# Nanobody variants against ribosomal silencing factor RsfS

The target was ribosomal silencing factor RsfS from Flavobacteriales.

Target sequence: MVREVVNSEILLDNIINSIQEVKADDVCTIDLRNIDNNFCSYFVICNGTSNVHVNSIVGSIQKKISKKLREKPFNTEGESNGEWVLIDYVDIIVHVFQKKMRDYYNLEELWGDASIKKISSKINNEKIKK

Starting nanobody, numbered sequentially along the chain: QVQLVESGGGMVQPGGSLRLSCAASGFFFIFAIMSWVRRAPGKGPEWVSTITGFKGTTDYADSVKGRFTISRDNAKNTLYLQMNSLKPEDTALYYCAKAEDPTDGEPAYWGQGTQVTVSS

Predicted complex (target, then binder):
Amino acid sequence: MVREVVNSEILLDNIINSIQEVKADDVCTIDLRNIDNNFCSYFVICNGTSNVHVNSIVGSIQKKISKKLREKPFNTEGESNGEWVLIDYVDIIVHVFQKKMRDYYNLEELWGDASIKKISSKINNEKIKK
Amino acid sequence: QVQLVESGGGMVQPGGSLRLSCAASGFFFIFAIMSWVRRAPGKGPEWVSTITGFKGTTDYADSVKGRFTISRDNAKNTLYLQMNSLKPEDTALYYCAKAEDPTDGEPAYWGQGTQVTVSS
Repeated sequence: MVREVVNSEILLDNIINSIQEVKADDVCTIDLRNIDNNFCSYFVICNGTSNVHVNSIVGSIQKKISKKLREKPFNTEGESNGEWVLIDYVDIIVHVFQKKMRDYYNLEELWGDASIKKISSKINNEKIKK
Repeated sequence: QVQLVESGGGMVQPGGSLRLSCAASGFFFIFAIMSWVRRAPGKGPEWVSTITGFKGTTDYADSVKGRFTISRDNAKNTLYLQMNSLKPEDTALYYCAKAEDPTDGEPAYWGQGTQVTVSS
């Protein structure tokens, strides 16, 4: 499939903003650009509190990205169970977990050579660490 | 657009070995739960083995445990089944399968299969 490609940095910024607007919990990014055999530039990870909340976050992100950037995901997986939903924007993969599943899979730890950045919520403005 | 292409099947004598491969595309392989399922002549599908995405946790049917090893190469988007100590009852068409959901291993997408025949 060939589609017009938005700059990955612009897409990343808008995905993060969309997640902050829907007040998803515990947002972080994993920068994979310097990882050997990478298959995308970034992961964006956040939580919802239930399967319904996870799917609501997923839908809100997709709607906002479509409206702002006219980008649609290549694929979305996991919506049926709402425990771990993957939104595949090709160069950026968004992971929306229920907290229990995020703790179990702990993608941040397995990609320990990657640069991980926690993103402050709009309500709780903690200092962003490198 | 999930595509799964199995290979590596063939004819072997009892006690022999084969390694099956499954080339995957159209989804993020590293996160997918992948399985091998086989269909012996005159029988319905029989689950053989599953490997979870990401953590790579494996499980096997009792009939193959200790003889078969499922593995994955996430860099090559390839699933493998190493089959050792093959028996005539392992004769079947072997399918690579992908689950619909990253947390639920129920197979939803299938390849065309690769034939394994164990006979003298």

Every structure and every judgement about binding here was computed, and none was measured.

## The helical patch and the face of the sheet

The first variant carried F54→V in CDR2 and scored above the starting design. The phenylalanine had rested against target Y105, L107 and L110, a hydrophobic patch in a largely helical stretch. Valine kept those neighbours and also reached W84 on the target's β-sheet. Elsewhere, binder F31 picked up target W111, and binder T103 picked up target Y105. A shorter side chain making wider contact suggested that the ring had been holding the two surfaces a little apart. This variant became the template, the design on which further mutations were made.

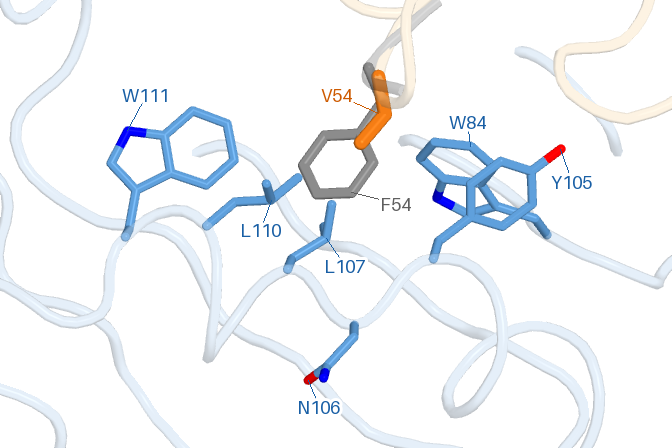
F54→V beside target W84, Y105, L107 and L110, with the old side chain in gray, the new one in orange and the target's residues in blue. In every panel, a dashed line is a polar contact in that particular model; the text counts only contacts that most of the models share.

F31→H, in CDR1, was predicted to be harmful. Phenylalanine had lain across target F43, W84, L86 and H95, all on strands, and against the loop residue W111. Histidine stayed with W84 and L86 and formed a hydrogen bond to target E77, but let go of the rest. Binder T103 also lost target W84 and Y105, while binder F28 traded target D88 for F43. The new polar contact apparently could not repay what the smaller ring gave up on this mostly nonpolar surface, and F31 stayed.

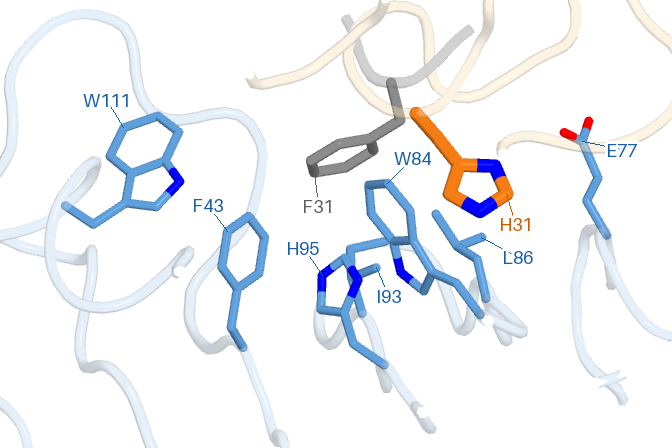
F31→H among target F43, E77, W84, L86, H95 and W111.

## The polar loop and the helical patch

In CDR3, E100→Y was predicted to be harmless, scoring about level with the template. The glutamate had only grazed target E77 and G78, where a strand runs out into a polar loop, and the tyrosine merely brushed target S80. Neither side chain was much engaged, which probably explained why so large a change in chemistry mattered so little. The template kept its glutamate.

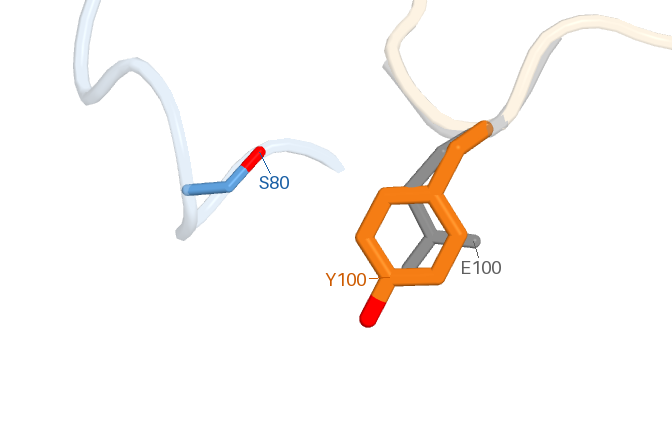
E100→Y near target S80.

Back in CDR2, V54→I also scored about the same as the template. Isoleucine lay against target Y105, L107 and L110 as valine had, but did not contact W84. Touching W84 was therefore unlikely to be the main reason for valine's advantage over phenylalanine. A better reading was that this patch suited a compact, β-branched aliphatic side chain, with room for an extra carbon. Valine was retained.

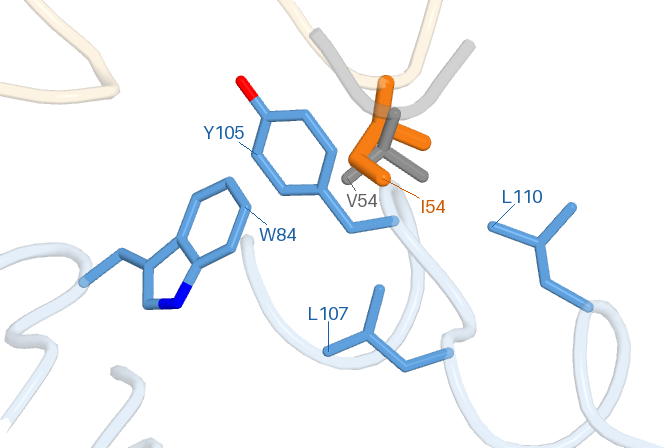
V54→I with target W84, Y105, L107 and L110.

The CDR3 mutation D101→S was predicted to be helpful. Aspartate had leaned on target N81 and hydrogen-bonded to it, and serine kept the hydrogen bond with less bulk and no charge. The more visible change was next door, where binder E100 settled against target G78 and hydrogen-bonded to it, including a main-chain to main-chain link. Removing a carboxylate may have eased the approach to a stretch of target that carries E77, E79 and E83. S101 went into the template.

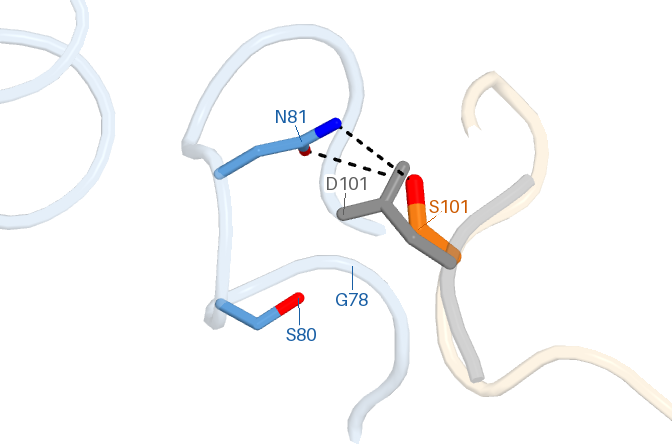
D101→S alongside target G78, S80 and N81.

At the same position, S101→H scored far below the new template. Histidine exchanged the hydrogen bond to target N81 for one to S80, while still lying against N81. Binder E100 lost both its hydrogen bonds to target G78 and its close fit there. The ring was probably too bulky for the spot and displaced this part of CDR3 from the loop, despite finding a polar partner of its own.

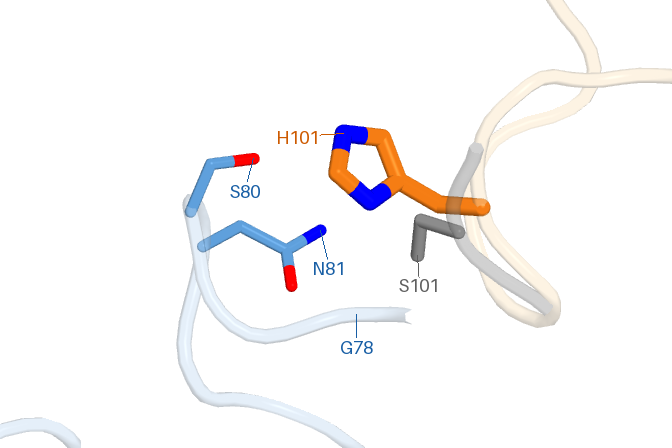
S101→H alongside target G78, S80 and N81.

S101→N was predicted to be harmless. Asparagine also hydrogen-bonded to target S80 in place of N81, and it nestled against G78 and N81. Binder E100 again lost its hydrogen bonds to target G78, but this time remained in contact with it, so those bonds alone could not account for the ranking at position 101. Asparagine is close to aspartate in size but neutral, which pointed to charge as aspartate's likely drawback and bulk as histidine's. Serine stayed in the template.

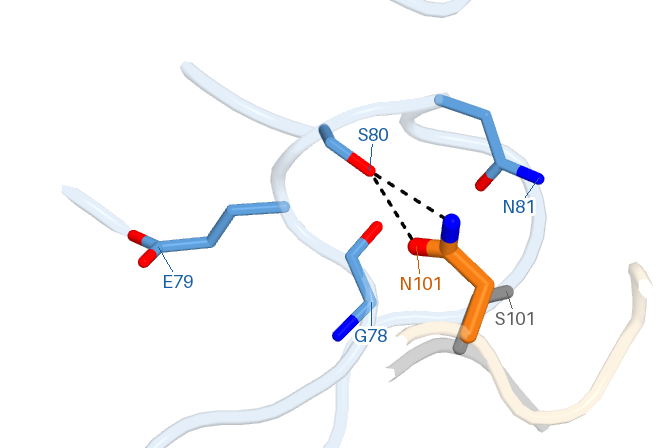
S101→N with target G78, E79, S80 and N81.

E100→Y was then made on the template containing S101, and here it scored below. By this stage the glutamate lay along target G78, hydrogen-bonding to the main chain of G78 and E79 as well as to S80. Tyrosine gave up that network for a glancing contact with G78. A carboxylate can accept hydrogen bonds from several donors along a loop in a way a phenol cannot. The same mutation had been harmless earlier, presumably because E100 then had little to lose.

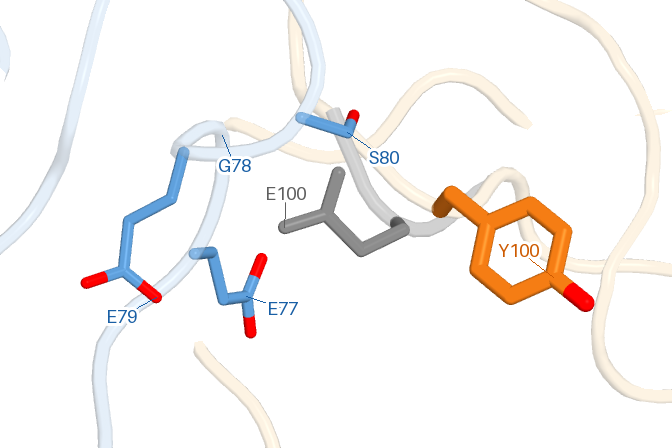
E100→Y beside target E77, G78, E79 and S80.

## The hydrophobic surface around target W84

The reversion V54→F was predicted to be harmful. In this template valine sat against target W84 and Y105, whereas phenylalanine contacted L107 and L110 instead, and binder F28 lost its contact with target D88. This agreed with the first comparison of the two residues. The ring could find hydrophobic partners, but it seemed to fit the interface as a whole less well than a branched aliphatic group did.

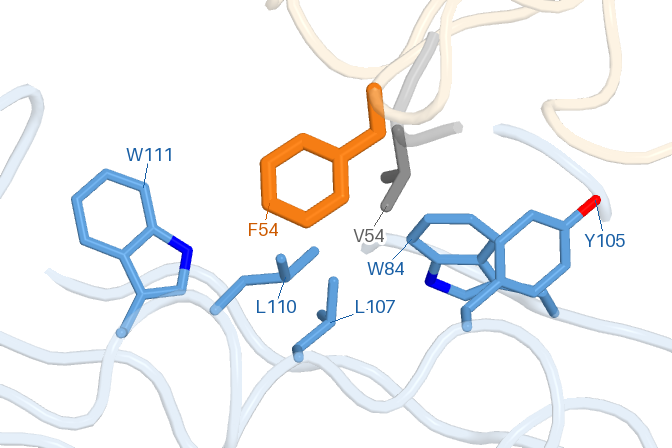
V54→F among target W84, Y105, L107, L110 and W111.

F31→Y in CDR1 scored far below the template. Phenylalanine was by now enclosed by target F39, F43, W84, L86, H95, L107 and W111. The tyrosine variant could not be placed reliably on the target, so there were no new contacts to interpret. One plausible cause was the added hydroxyl, which needs both space and a hydrogen-bonding partner and can be costly to bury in a snug, largely nonpolar pocket.

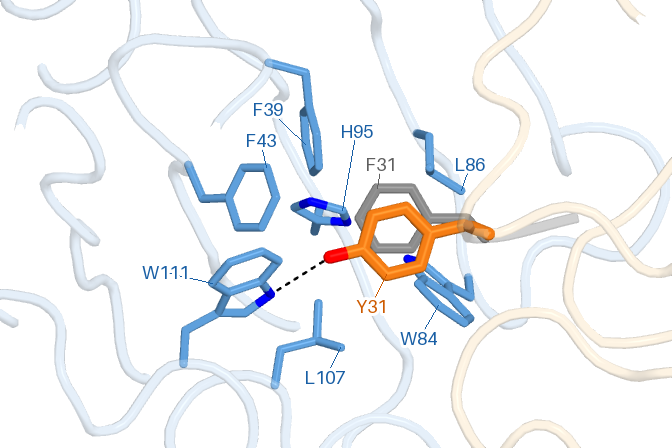
F31→Y with target F39, F43, W84, L86, H95, L107 and W111.

In CDR3, P102→R was predicted to be very harmful. Proline had rested on target W84 and L86, which also lined the pocket for binder F31. With arginine, the prediction gave no trustworthy arrangement of the complex. Proline offers a compact nonpolar ring and restricts the backbone, while arginine is long, flexible and charged. Either the lost packing or a looser CDR3 could have been responsible, and this variant did not separate them.

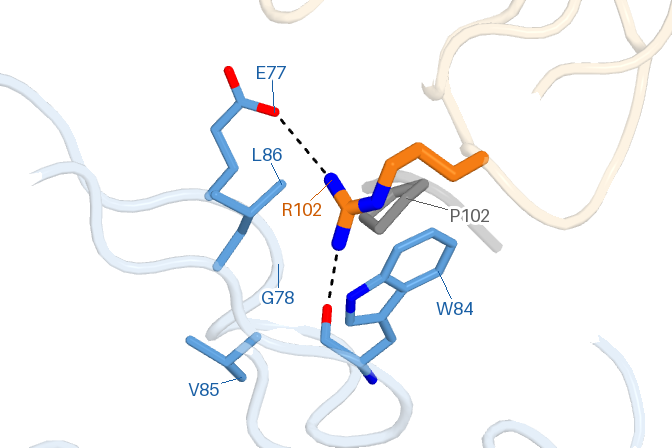
P102→R near target E77, G78, W84 and L86.

F31→N likewise scored far below the template. It replaced the ring that had spanned the pocket, from target F43 and H95 to W84 and W111, with a small polar amide, and the modelled binding mode was too uncertain to read. Asparagine would be expected to leave much of that space empty and to pay for shedding its water. The template still carried F31, V54 and P102.

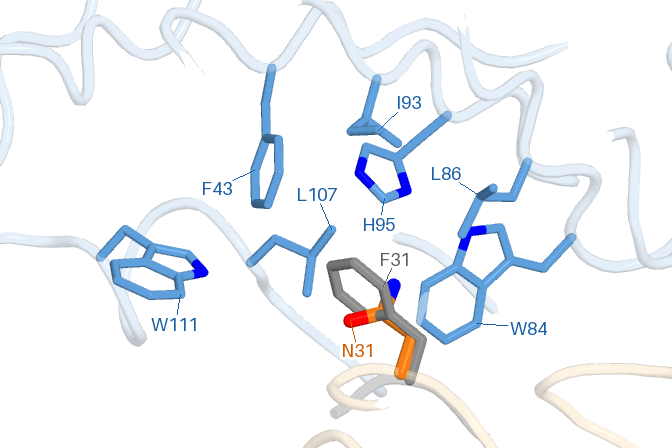
F31→N with target F43, W84, L86, H95, L107 and W111.

## The flanks of the site

K55→F, in CDR2, was predicted to be helpful. Lysine had lain along the target's helical residues Y104 and Y105 and donated a hydrogen bond to the main chain of Y104. Phenylalanine kept both tyrosines as neighbours and did without the bond. An aromatic ring probably complemented the tyrosines better than a flexible charged chain, whose hydrogen bond would have been in competition with water. F55 was carried forward.

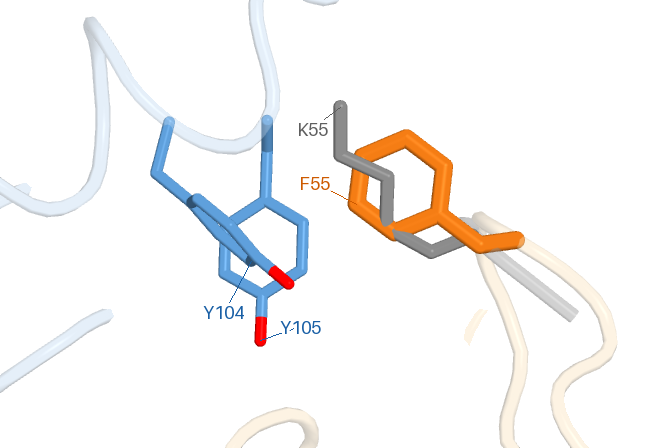
K55→F beside target Y104 and Y105.

In CDR1, F28→L scored above that template. Phenylalanine had contacted target F39, F43 and I93. Leucine kept I93, lay against the strand residues L86 and D88, and made a hydrogen bond from its own main chain to target E77. In CDR3, binder E100 gained a bond to the main chain of target S80, while binder P102 lost touch with target L86. The smaller side chain seemed to let CDR1 seat more closely on the sheet, and L28 joined the template.

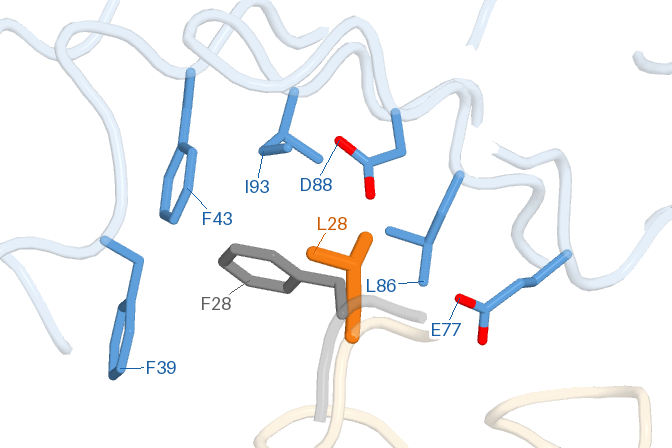
F28→L among target F39, F43, E77, L86, D88 and I93.

## The aromatic pocket and the polar loop

F31→Y, repeated with L28 and F55 in place, was predicted to be harmful, though less severely than before. This time the tyrosine could be placed. It kept phenylalanine's contacts with target F43, W84, L86 and H95, but hydrogen-bonded to W111 where phenylalanine had packed against it. Binder L28 shifted from target L86 and D88 towards F39, and binder P102 regained target L86. Even with a partner available, the extra hydroxyl appeared to cost more than it returned.

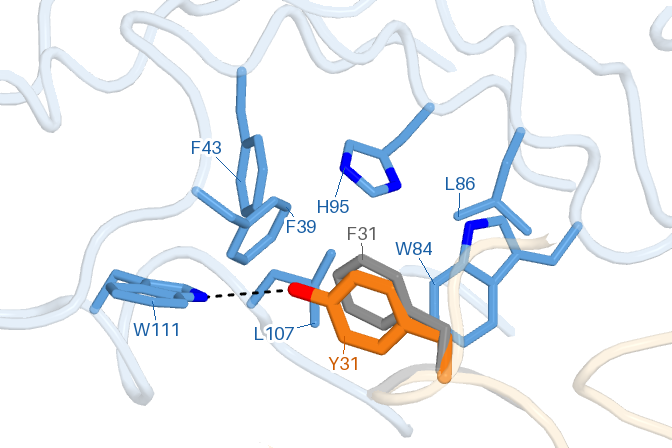
F31→Y among target F43, W84, L86, H95 and W111.

The CDR3 variant E100→T scored below the template. Glutamate had been hydrogen-bonded along the main chain of target G78, E79 and S80, and to the S80 side chain. Threonine made only faint contact with E77 and G78, and binder L28 lost its main-chain bond to target E77 while gaining contact with F39. Polarity alone was evidently not enough, and the loop seemed to need glutamate's reach and its carboxylate.

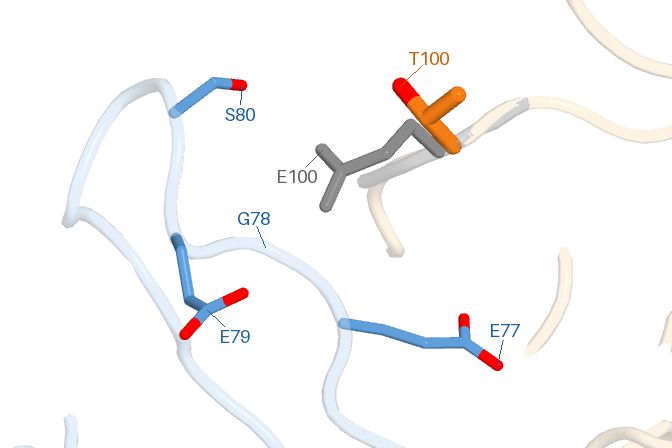
E100→T beside target E77, G78, E79 and S80.

F31→L was predicted to be very harmful. Where phenylalanine had met target F43, W84, L86, H95 and W111, leucine reached only W84. The disturbance spread along CDR1, as binder L28 lost its bond to target E77 and its contacts with L86 and D88, and touched F39 instead. Leucine is hydrophobic, so the result suggested that the pocket also depended on the size and flat shape of the phenyl ring.

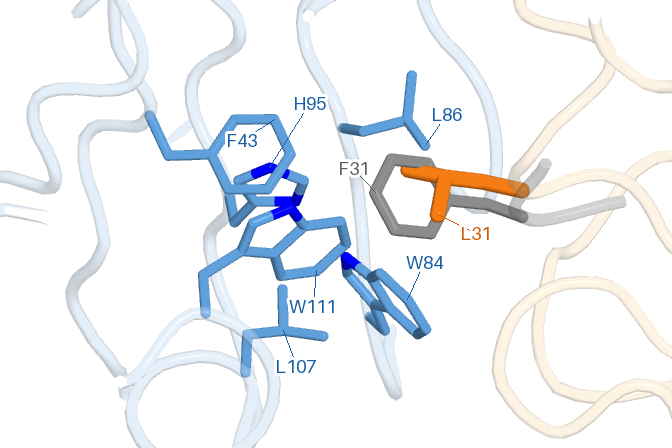
F31→L with target F43, W84, L86, H95 and W111.

## The whole interface

The best design combined F28→L, F54→V, K55→F and D101→S. It scored far above the starting nanobody, and its interface was predicted with confidence.

Final sequence: QVQLVESGGGMVQPGGSLRLSCAASGFLFIFAIMSWVRRAPGKGPEWVSTITGVFGTTDYADSVKGRFTISRDNAKNTLYLQMNSLKPEDTALYYCAKAESPTDGEPAYWGQGTQVTVSS

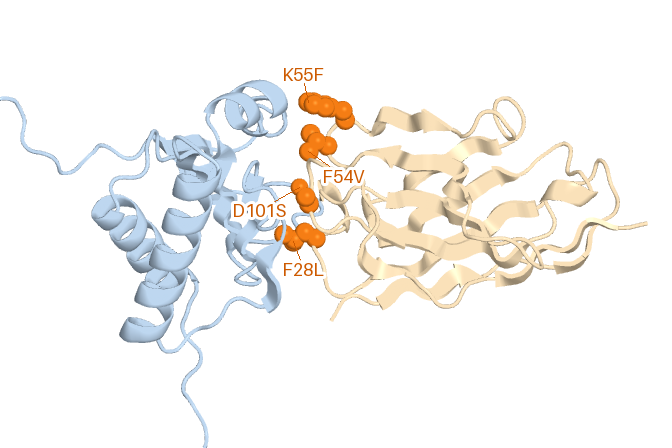
The final complex, with the target in pale blue, the binder in pale orange and the side chains that differ from the start as orange spheres.

The predictions favored a binder built around phenylalanine at position 31, set against target F43, W84, L86, H95 and W111. Histidine, tyrosine, asparagine and leucine all scored below it. Around that anchor, they preferred aliphatic side chains to phenylalanine at binder positions 28 and 54, with leucine on the sheet at 28 and valine or isoleucine by the helical patch at 54. At binder position 55, an aromatic ring was favored over lysine against target Y104 and Y105. Binder P102, lying on target W84, was strongly preferred to arginine.

Along the target's polar loop, the predictions favored glutamate at binder position 100, bonding to the main chain from target G78 to S80, next to a small neutral residue such as serine or asparagine at 101. They disfavored aspartate and especially histidine at 101, and tyrosine or threonine at 100 once the loop was engaged. Binder I30 against target F39, the salt bridge from binder K98 to target E77, and the hydrogen bonds from binder T103 to target N81 and E83 also belonged to the modelled interface, but those positions were never varied, so their preferences remained untested.